How can a small helical protein grip a surface where greasy side chains lie right beside charged and polar ones? Covering the greasy ones is favorable, but taking water away from the others has a cost. That is the problem posed by this site, a largely helical patch on a MarR family winged helix-turn-helix transcriptional regulator from Sporosarcina.

Target sequence: MSNNSTKNVLDLMRVHYTALRSLAEQLWGDEKDIPITISEWYILSSIQDGNDTITKICSKYDMSRQAAHKFIKGLEGKGIVSSTLSTERKGKKVISLTELGIDCYTETVVLKNKIDLQISERLGKDNFQRLIDLLDREWI

Starting 82-residue minibinder: MSEELRRLYERAFRTLERMERGEITPETMEELRDTLRKLALRDRRLIDLLVGVGFMEDAEPERAQEIVSQIREVLSASEALQ

Predicted structure:
Amino acid sequence: MSNNSTKNVLDLMRVHYTALRSLAEQLWGDEKDIPITISEWYILSSIQDGNDTITKICSKYDMSRQAAHKFIKGLEGKGIVSSTLSTERKGKKVISLTELGIDCYTETVVLKNKIDLQISERLGKDNFQRLIDLLDREWI
Amino acid sequence: MSEELRRLYERAFRTLERMERGEITPETMEELRDTLRKLALRDRRLIDLLVGVGFMEDAEPERAQEIVSQIREVLSASEALQ
């Protein structure tokens, strides 16, 4: 006697995240020659949101300083971000988006919207909105 | 406001006028993107306007005109603060 699988949130979220990450990387590759990873997308978003120092980025994403430095150096090497000393903030090293960085960040937002539209088309607009509302609530 | 900043706003508005008259093409979209990029380096809040241009690429003509109108509104308010 076999059991039908019981679906649970943990397993479903893993499946969908894996599929969405793959779709995001595919769409990025279709639009840009410069590879950036999903982790780097979130670093760009963090900088745009005002988390523009290593300390702030580490706090936002609960990552080590070593990991944050690695991502930032990679992005600098690609010309996507730059570091400067801020006279307004007592010479703190501030990370900012370059002109290329603005293009990259903008594309990440456009692609997230394209993904939402694809999901909405498949599930229906009302179901998609319900899904977003439920995901946006506090669960734990 | 610097002369270069003033020229960037003027260029953006000229491109928007063409788009409002119906000239929403790859060429006008890229021209607007280039100008908005330079403005956004000075004011990161204007990055949302670049996102708007990105949404125009796949939009129906009526929706694209709505986005153009929204871009003009935000850009006009931004210029007034300079």
């Amino acid at each position: 006697m076999s059991n039908n699988s019981t679906k649970n949130v943990l397993d479903l979220m893993r499946v969908h995240y894996t599929a969405l990450r793959s779709l995001a990387e595919q769409l990025w590759g279709d639009e840009k020659d410069i590879p950036i990873t999903i982790s780097e997308w979130y670093i760009l978003s963090s900088i745009q949101d005002g988390n523009d120092t290593i300390t702030k980025i580490c706090s936002k994403y609960d990552m080590s300083r070593q990991a944050a430095h690695k991502f930032i150096k990679g992005l600098e090497g690609k010309g996507i971000v730059s570091s400067t000393l801020s006279t307004e903030r007592k010479g703190k090293k501030v990370i900012s988006l370059t002109e290329l960085g603005i293009d990259c960040y903008t594309e990440t937002v456009v692609l997230k919207n394209k993904i939402d539209l694809q999901i909405s088309e498949r599930l229906g607009k009302d179901n998609f909105q319900r899904l977003i509302d439920l995901l946006d609530r506090e669960w734990i | 406001m610097s002369e270069e900043l003033r020229r960037l706003y003027e260029r953006a508005f000229r491109t928007l006028e063409r788009m409002e008259r119906g000239e929403i093409t790859p060429e006008t979209m890229e021209e607007l993107r280039d100008t908005l990029r330079k403005l956004a380096l000075r004011d990161r809040r204007l990055i949302d306007l670049l996102v708007g241009v990105g949404f125009m690429e796949d939009a129906e003509p009526e929706r694209a005109q709505e986005i153009v109108s929204q871009i003009r509104e935000v850009l006009s308010a931004s210029e007034a603060l300079q």

Every structure and outcome here is a model's prediction, not an experimental measurement. Each round makes substitutions in the binder's parent sequence, the best design so far, and is judged against it.

Problem 1. What happens with I to Y at position 47 and D to R at position 58, both in the binder's third helix?

Solution. Predicted binding is greatly reduced. In the parent, I47 rests against target I102 and Y105, and D58 forms a salt bridge with target K114. The variant cannot be placed reliably. A crowded ring or repulsion from K114 could each be responsible.

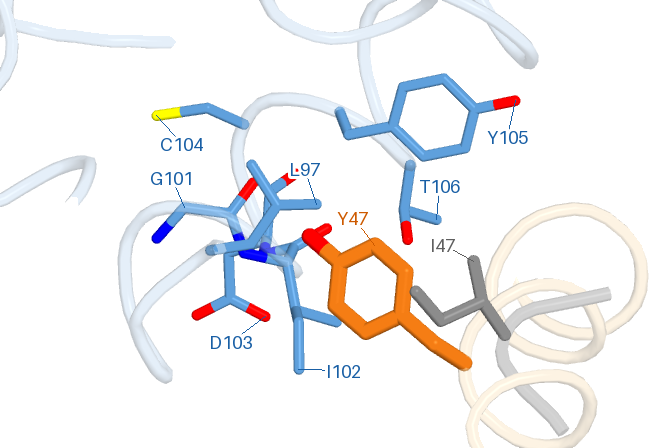
I to Y at position 47, overlaid on the parent's pose near target I102, Y105 and T106, with the old side chain gray, the new one orange and target residues blue. Only one of the repeated predictions is pictured each time, with dashes for its possible hydrogen bonds; the text goes by what most predictions agree on, which may be fewer bonds.

Problem 2. What does R to E at position 44, in the third helix, do?

Solution. The modelled interaction gets weaker. Binder R44 lies against target L97 and I102, hydrogen bonds to the L97 backbone, and uses its own backbone to bond to target Q48. With glutamate, the model settles on no convincing arrangement, perhaps because this spot disfavors negative charge.

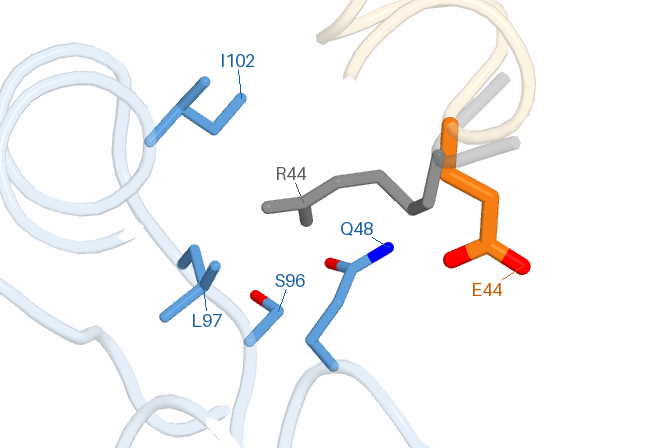
R to E at position 44, with target Q48, L97 and I102.

Problem 3. How does R to W at position 44 fare alongside F to L at position 55, further along that helix?

Solution. The variant is less likely to bind, by the model, and its placement is uncertain. The substitutions disturb both R44's hydrogen bonding and binder F55's contact with target V110 and N113. Tryptophan may be too bulky, but its effect is not isolated.

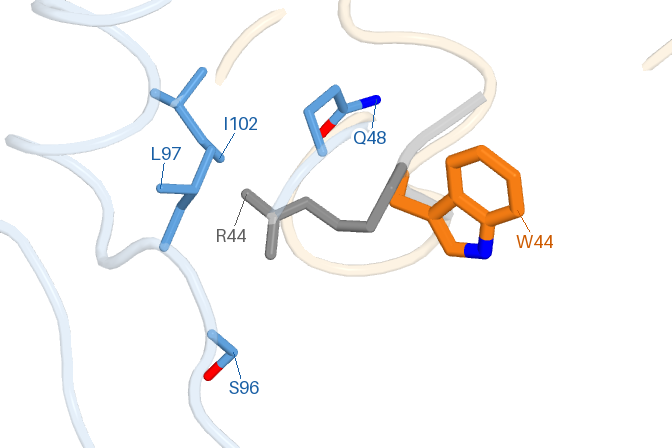
R to W at position 44, with target Q48, L97 and I102.

Problem 4. What if R to S at position 37, in the second helix, accompanies R to E at position 44?

Solution. Predicted binding falls sharply, with no dependable pose. The parent's R37 lies across target E99 and D103 and forms a salt bridge with D103. The loss exceeds that from E44 alone, suggesting that little serine gives up useful contact.

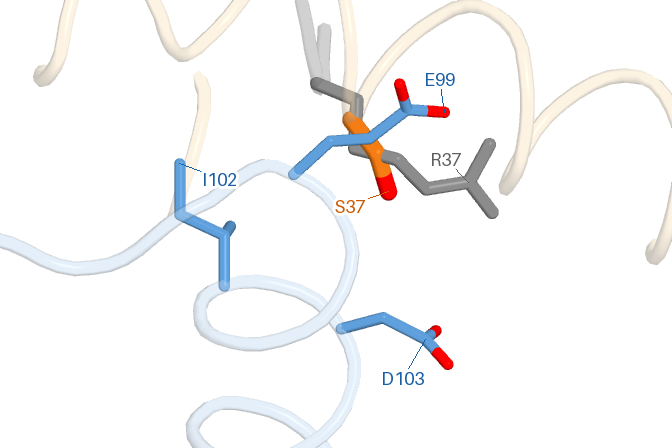
R to S at position 37, with target E99, I102 and D103.

Problem 5. What follows from L to V at position 50, in the third helix?

Solution. The modelled interaction gets stronger. Both side chains touch target T106, while binder R37 gains a salt bridge with target E99. The shorter valine may let the helices seat more comfortably. This becomes the parent sequence.

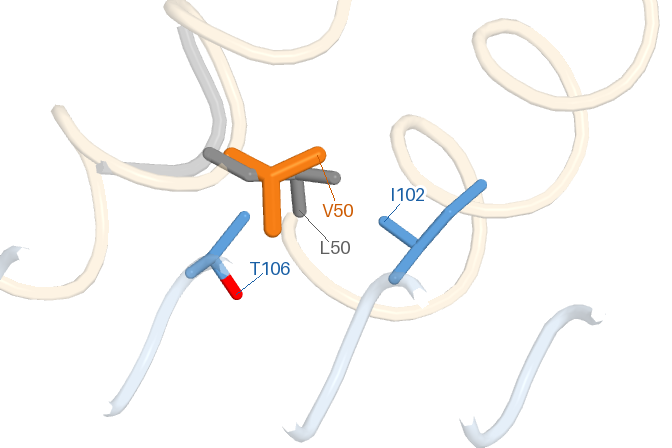
L to V at position 50, with target I102 and T106.

Problem 6. Does F to M at position 55 make a difference?

Solution. Predicted binding is essentially unchanged. Methionine meets target V110 and N113 just as phenylalanine does, so an aromatic ring seems unnecessary. The parent keeps F55.

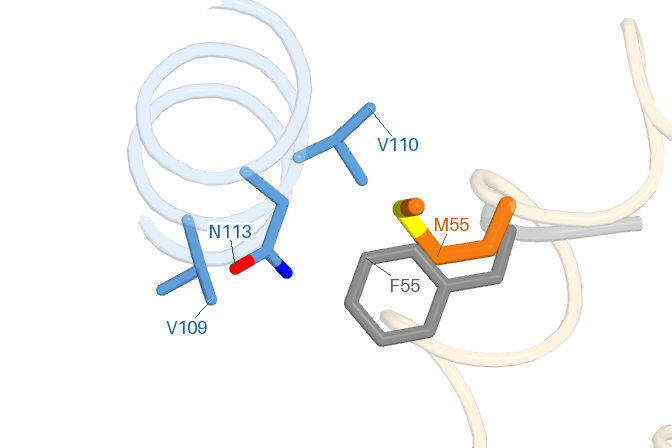
F to M at position 55, with target V110 and N113.

Problem 7. How do R to E at position 37 and L to I at position 41, a helical turn apart, fare?

Solution. By the model, binding is much less likely. Binder E37 faces target E99 and D103 with matching charge, losing both salt bridges and the contact with I102. Binder I41 keeps target E99 and I102 but loses T98. Repulsion is the likelier culprit, though the substitutions are made together.

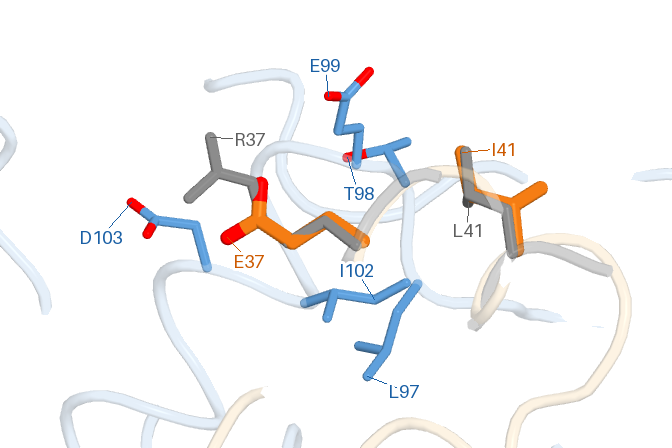
R to E at position 37 and L to I at position 41, with target T98, E99, I102 and D103.

Problem 8. What is the effect of R to K at position 44?

Solution. The modelled interaction holds about steady. In this parent, R44's contact is just its backbone hydrogen bond to target Q48. Lysine only grazes Q48, so that bond appears dispensable. The parent stands.

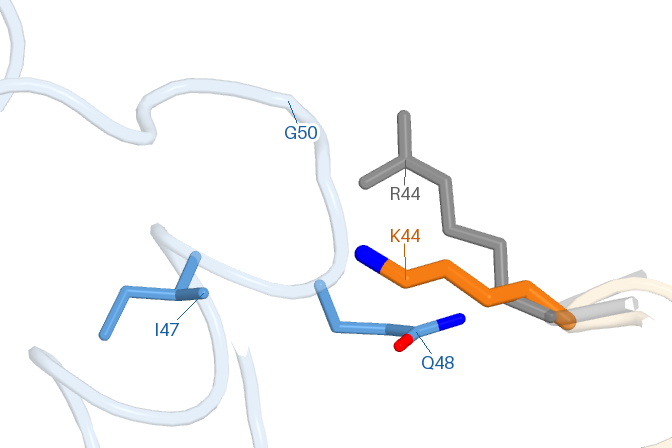
R to K at position 44, with target I47 and Q48.

Problem 9. What comes of F to W at position 55 with D to G at position 58?

Solution. Predicted binding is reduced. Tryptophan still meets target V110 and N113, but glycine forfeits the salt bridge with target K114 and may loosen the helix. Binder R37 and K38 also lose their salt bridges with target E99. Neither substitution can be blamed alone.

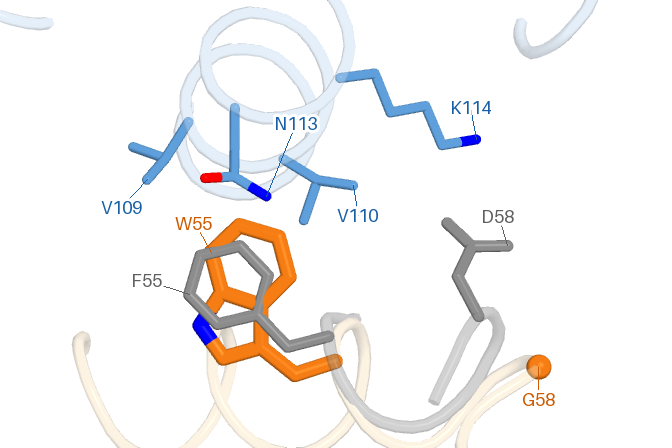
F to W at position 55 and D to G at position 58, with target V110, N113 and K114.

Problem 10. How does the model respond to D to E at position 34, in the second helix?

Solution. Binding is about as likely as before, by the model. Binder D34 sits near the similarly charged target E99, which glutamate scarcely reaches. The charge is conserved, and the parent is retained.

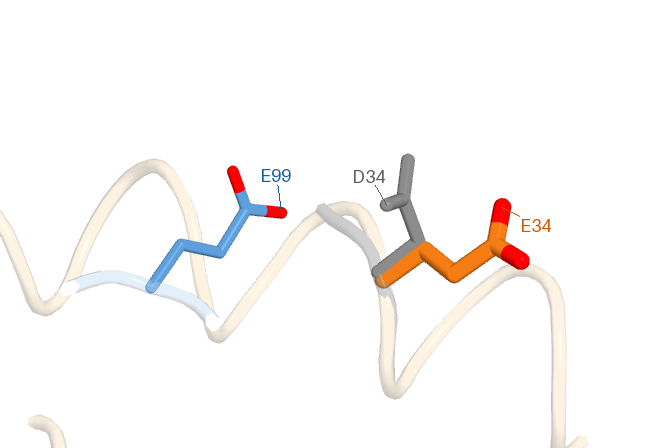
D to E at position 34, with target E99.

Problem 11. What about R to N at position 44?

Solution. Predicted binding stays much the same. Asparagine makes a hydrogen bond to target Q48, replacing the one from R44's backbone. Positive charge therefore seems optional here, but R44 remains in the parent.

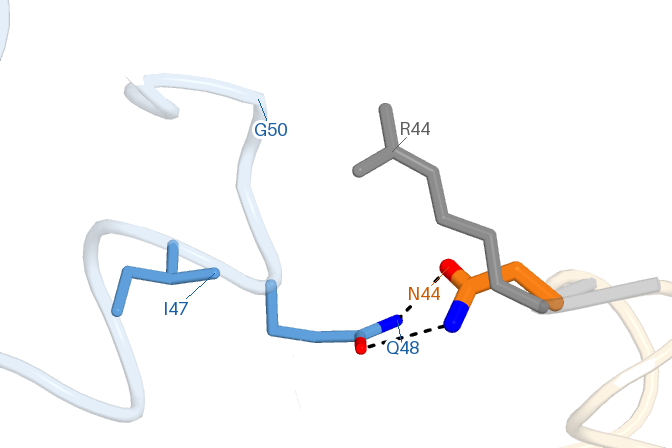
R to N at position 44, with target I47 and Q48.

Problem 12. Where does R to Q at position 37 lead?

Solution. The modelled interaction weakens. Arginine touches target E99, I102 and D103 and forms salt bridges with both acids, whereas glutamine touches only D103. It apparently supplies neither charge pairing nor enough nonpolar contact.

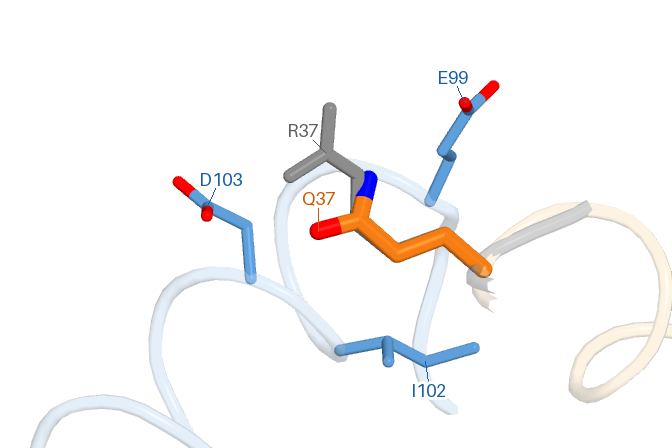
R to Q at position 37, with target E99, I102 and D103.

Problem 13. What results from R to Y at position 37 with V to I at position 50?

Solution. Predicted binding drops steeply, and the model cannot dock the variant with confidence. Tyrosine removes the charge facing target E99 and D103, and isoleucine adds bulk at the contact with target T106. Either could upset the fit.

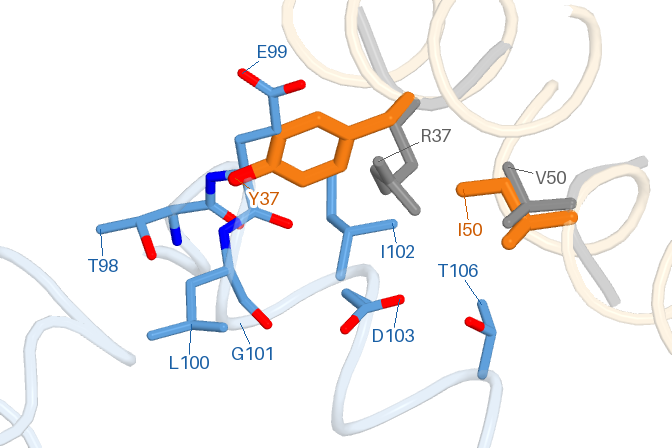
R to Y at position 37 and V to I at position 50, overlaid on the parent's pose near target E99, I102, D103 and T106.

Problem 14. How does K to Y at position 38, in the second helix, turn out?

Solution. This design is less likely to bind, by the model. Lysine's salt bridge with target E99 gives way to simple contact, and binder R37 stops resting against target D103. The ring may unsettle its neighbor while offering little in return.

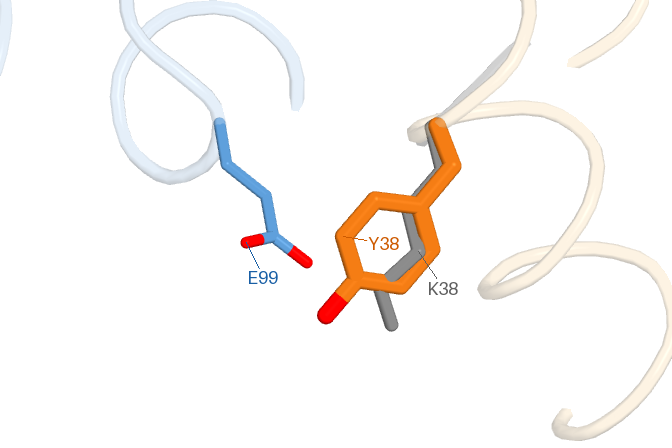
K to Y at position 38, with target E99.

Problem 15. What does R to I at position 37 do?

Solution. Predicted binding is improved. Isoleucine gives up both salt bridges but, unlike glutamine, keeps contact with target E99, I102 and D103. Binder R33 gains hydrogen bonds to target T106 and the D103 backbone, and binder R44 trades its bond to target Q48 for one to the L97 backbone. Binder K38 loses its salt bridge with E99, while binder D34 no longer sits near that acid. Compact nonpolar packing, helped by R33, seems to outweigh the lost charge pairs. This is the new parent sequence.

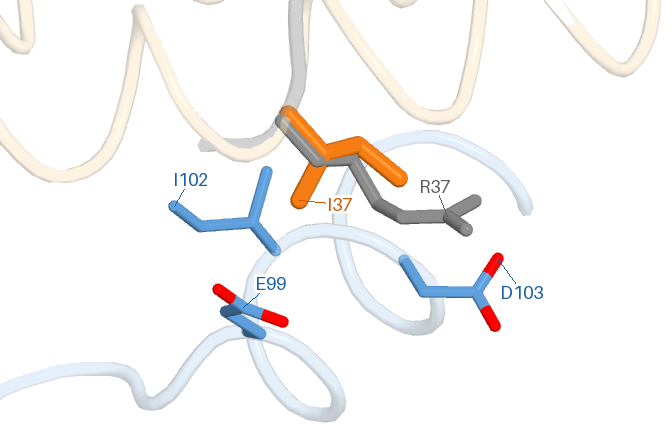
R to I at position 37, with target E99, I102 and D103.

Problem 16. What is the result of L to I at position 41 with F to L at position 55?

Solution. The modelled interaction is about level. Binder L41 now touches only target I102, and isoleucine adds T98 and E99. Binder L55 retains target V110 and N113. Lost contacts, from binder R33 to target T106 and binder I47 to target Q48, may offset any gain. The parent is kept.

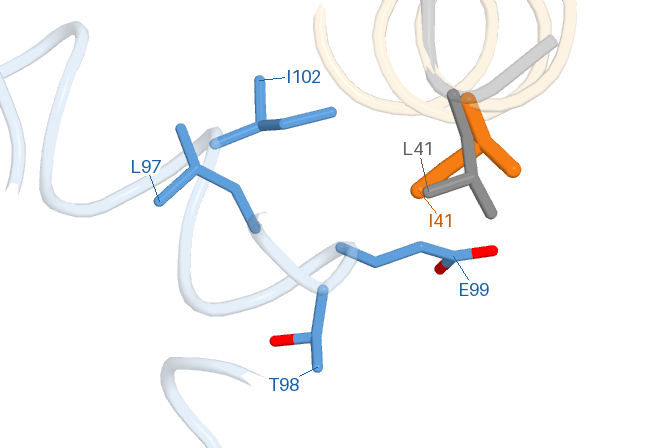
L to I at position 41, with target T98, E99 and I102.

Problem 17. And L to F at position 41 with F to L at position 55?

Solution. The pair is more likely to bind, by the model. Binder F41 covers target T98, E99 and I102, and L55 keeps target V110 and N113. Binder A40 gains contact with I102, although R44 loses its bond to target L97. Only position 41 differs from the previous round, so phenylalanine outperforms isoleucine, plausibly through its broad, flat face. Both substitutions enter the parent sequence.

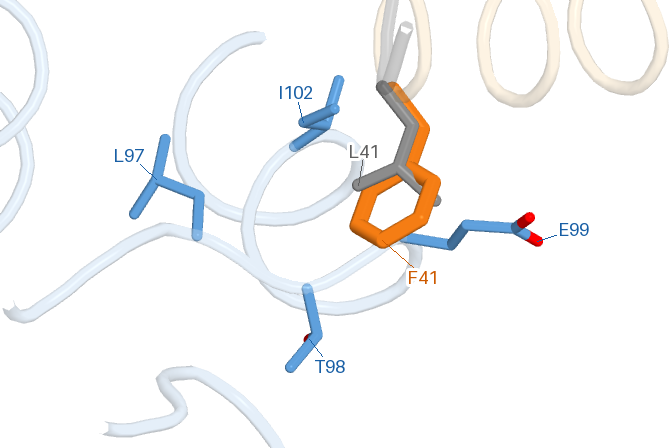
L to F at position 41, with target T98, E99 and I102.

Problem 18. What happens with M to R at position 29, in the second helix, and E to A at position 57, in the third?

Solution. The modelled interaction strengthens. Neither new side chain touches the target consistently, so direct contacts do not explain it. Alanine does remove a negative charge near target E31, and both substitutions make the binder less negative, which may suit this acidic surface. They are carried forward together, their separate effects unknown.

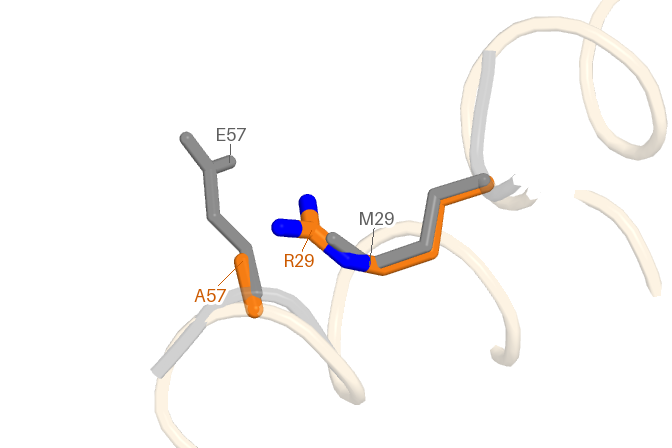
E to A at position 57 and M to R at position 29, with no target residue near enough to draw.

Problem 19. How do V to L at position 50 and V to A at position 51 fare?

Solution. Predicted binding is greatly reduced. Binder L50 still touches target T106, but A51 loses T106 and keeps only V109. Binder R33 loses its hydrogen bonds to target D103 and T106, and binder I37 leaves target I102. Adding bulk at one position while hollowing out the next may tilt the binder.

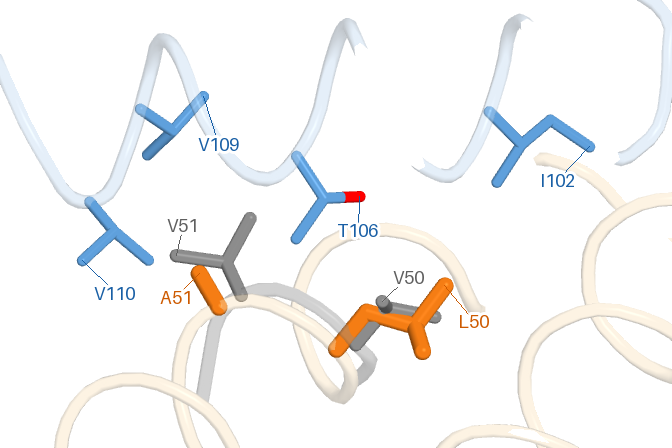
V to A at position 51 and V to L at position 50, with target I102, T106 and V109.

The best design comes from round 18 and carries R29, I37, F41, V50, L55 and A57. Its predicted binding is far better than the starting design's, and its interface is modelled with confidence.

Final sequence: MSEELRRLYERAFRTLERMERGEITPETREELRDTLIKLAFRDRRLIDLVVGVGLMADAEPERAQEIVSQIREVLSASEALQ

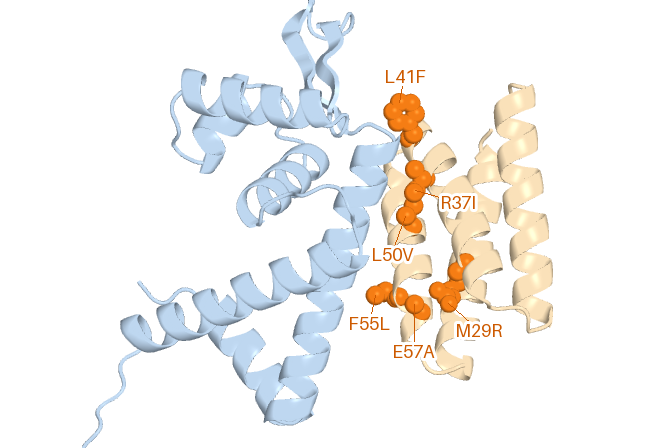
The final complex, with the target pale blue, the binder pale orange and side chains that differ from the start as orange spheres.

The predictions favor a closely fitted nonpolar core on this target. Around target I102, that means compact isoleucine at binder position 37 and aromatic phenylalanine at 41, supported by A40 and I47. Small valines at binder positions 50 and 51 cover target T106 and V109, and position 55 accepts a medium or large nonpolar side chain against target V110 and N113. At the edges, binder R33 bonds with target D103 and T106, and binder D58 pairs with target K114. Binder position 44 tolerates arginine, lysine or asparagine.

The predictions disfavor glutamine at binder position 37, tyrosine at 38, leucine at 50 and glutamate at 44. From paired substitutions, and so with less certainty, they also argue against serine, glutamate or tyrosine at 37, tryptophan at 44, tyrosine at 47, alanine at 51 and giving up the acid at 58.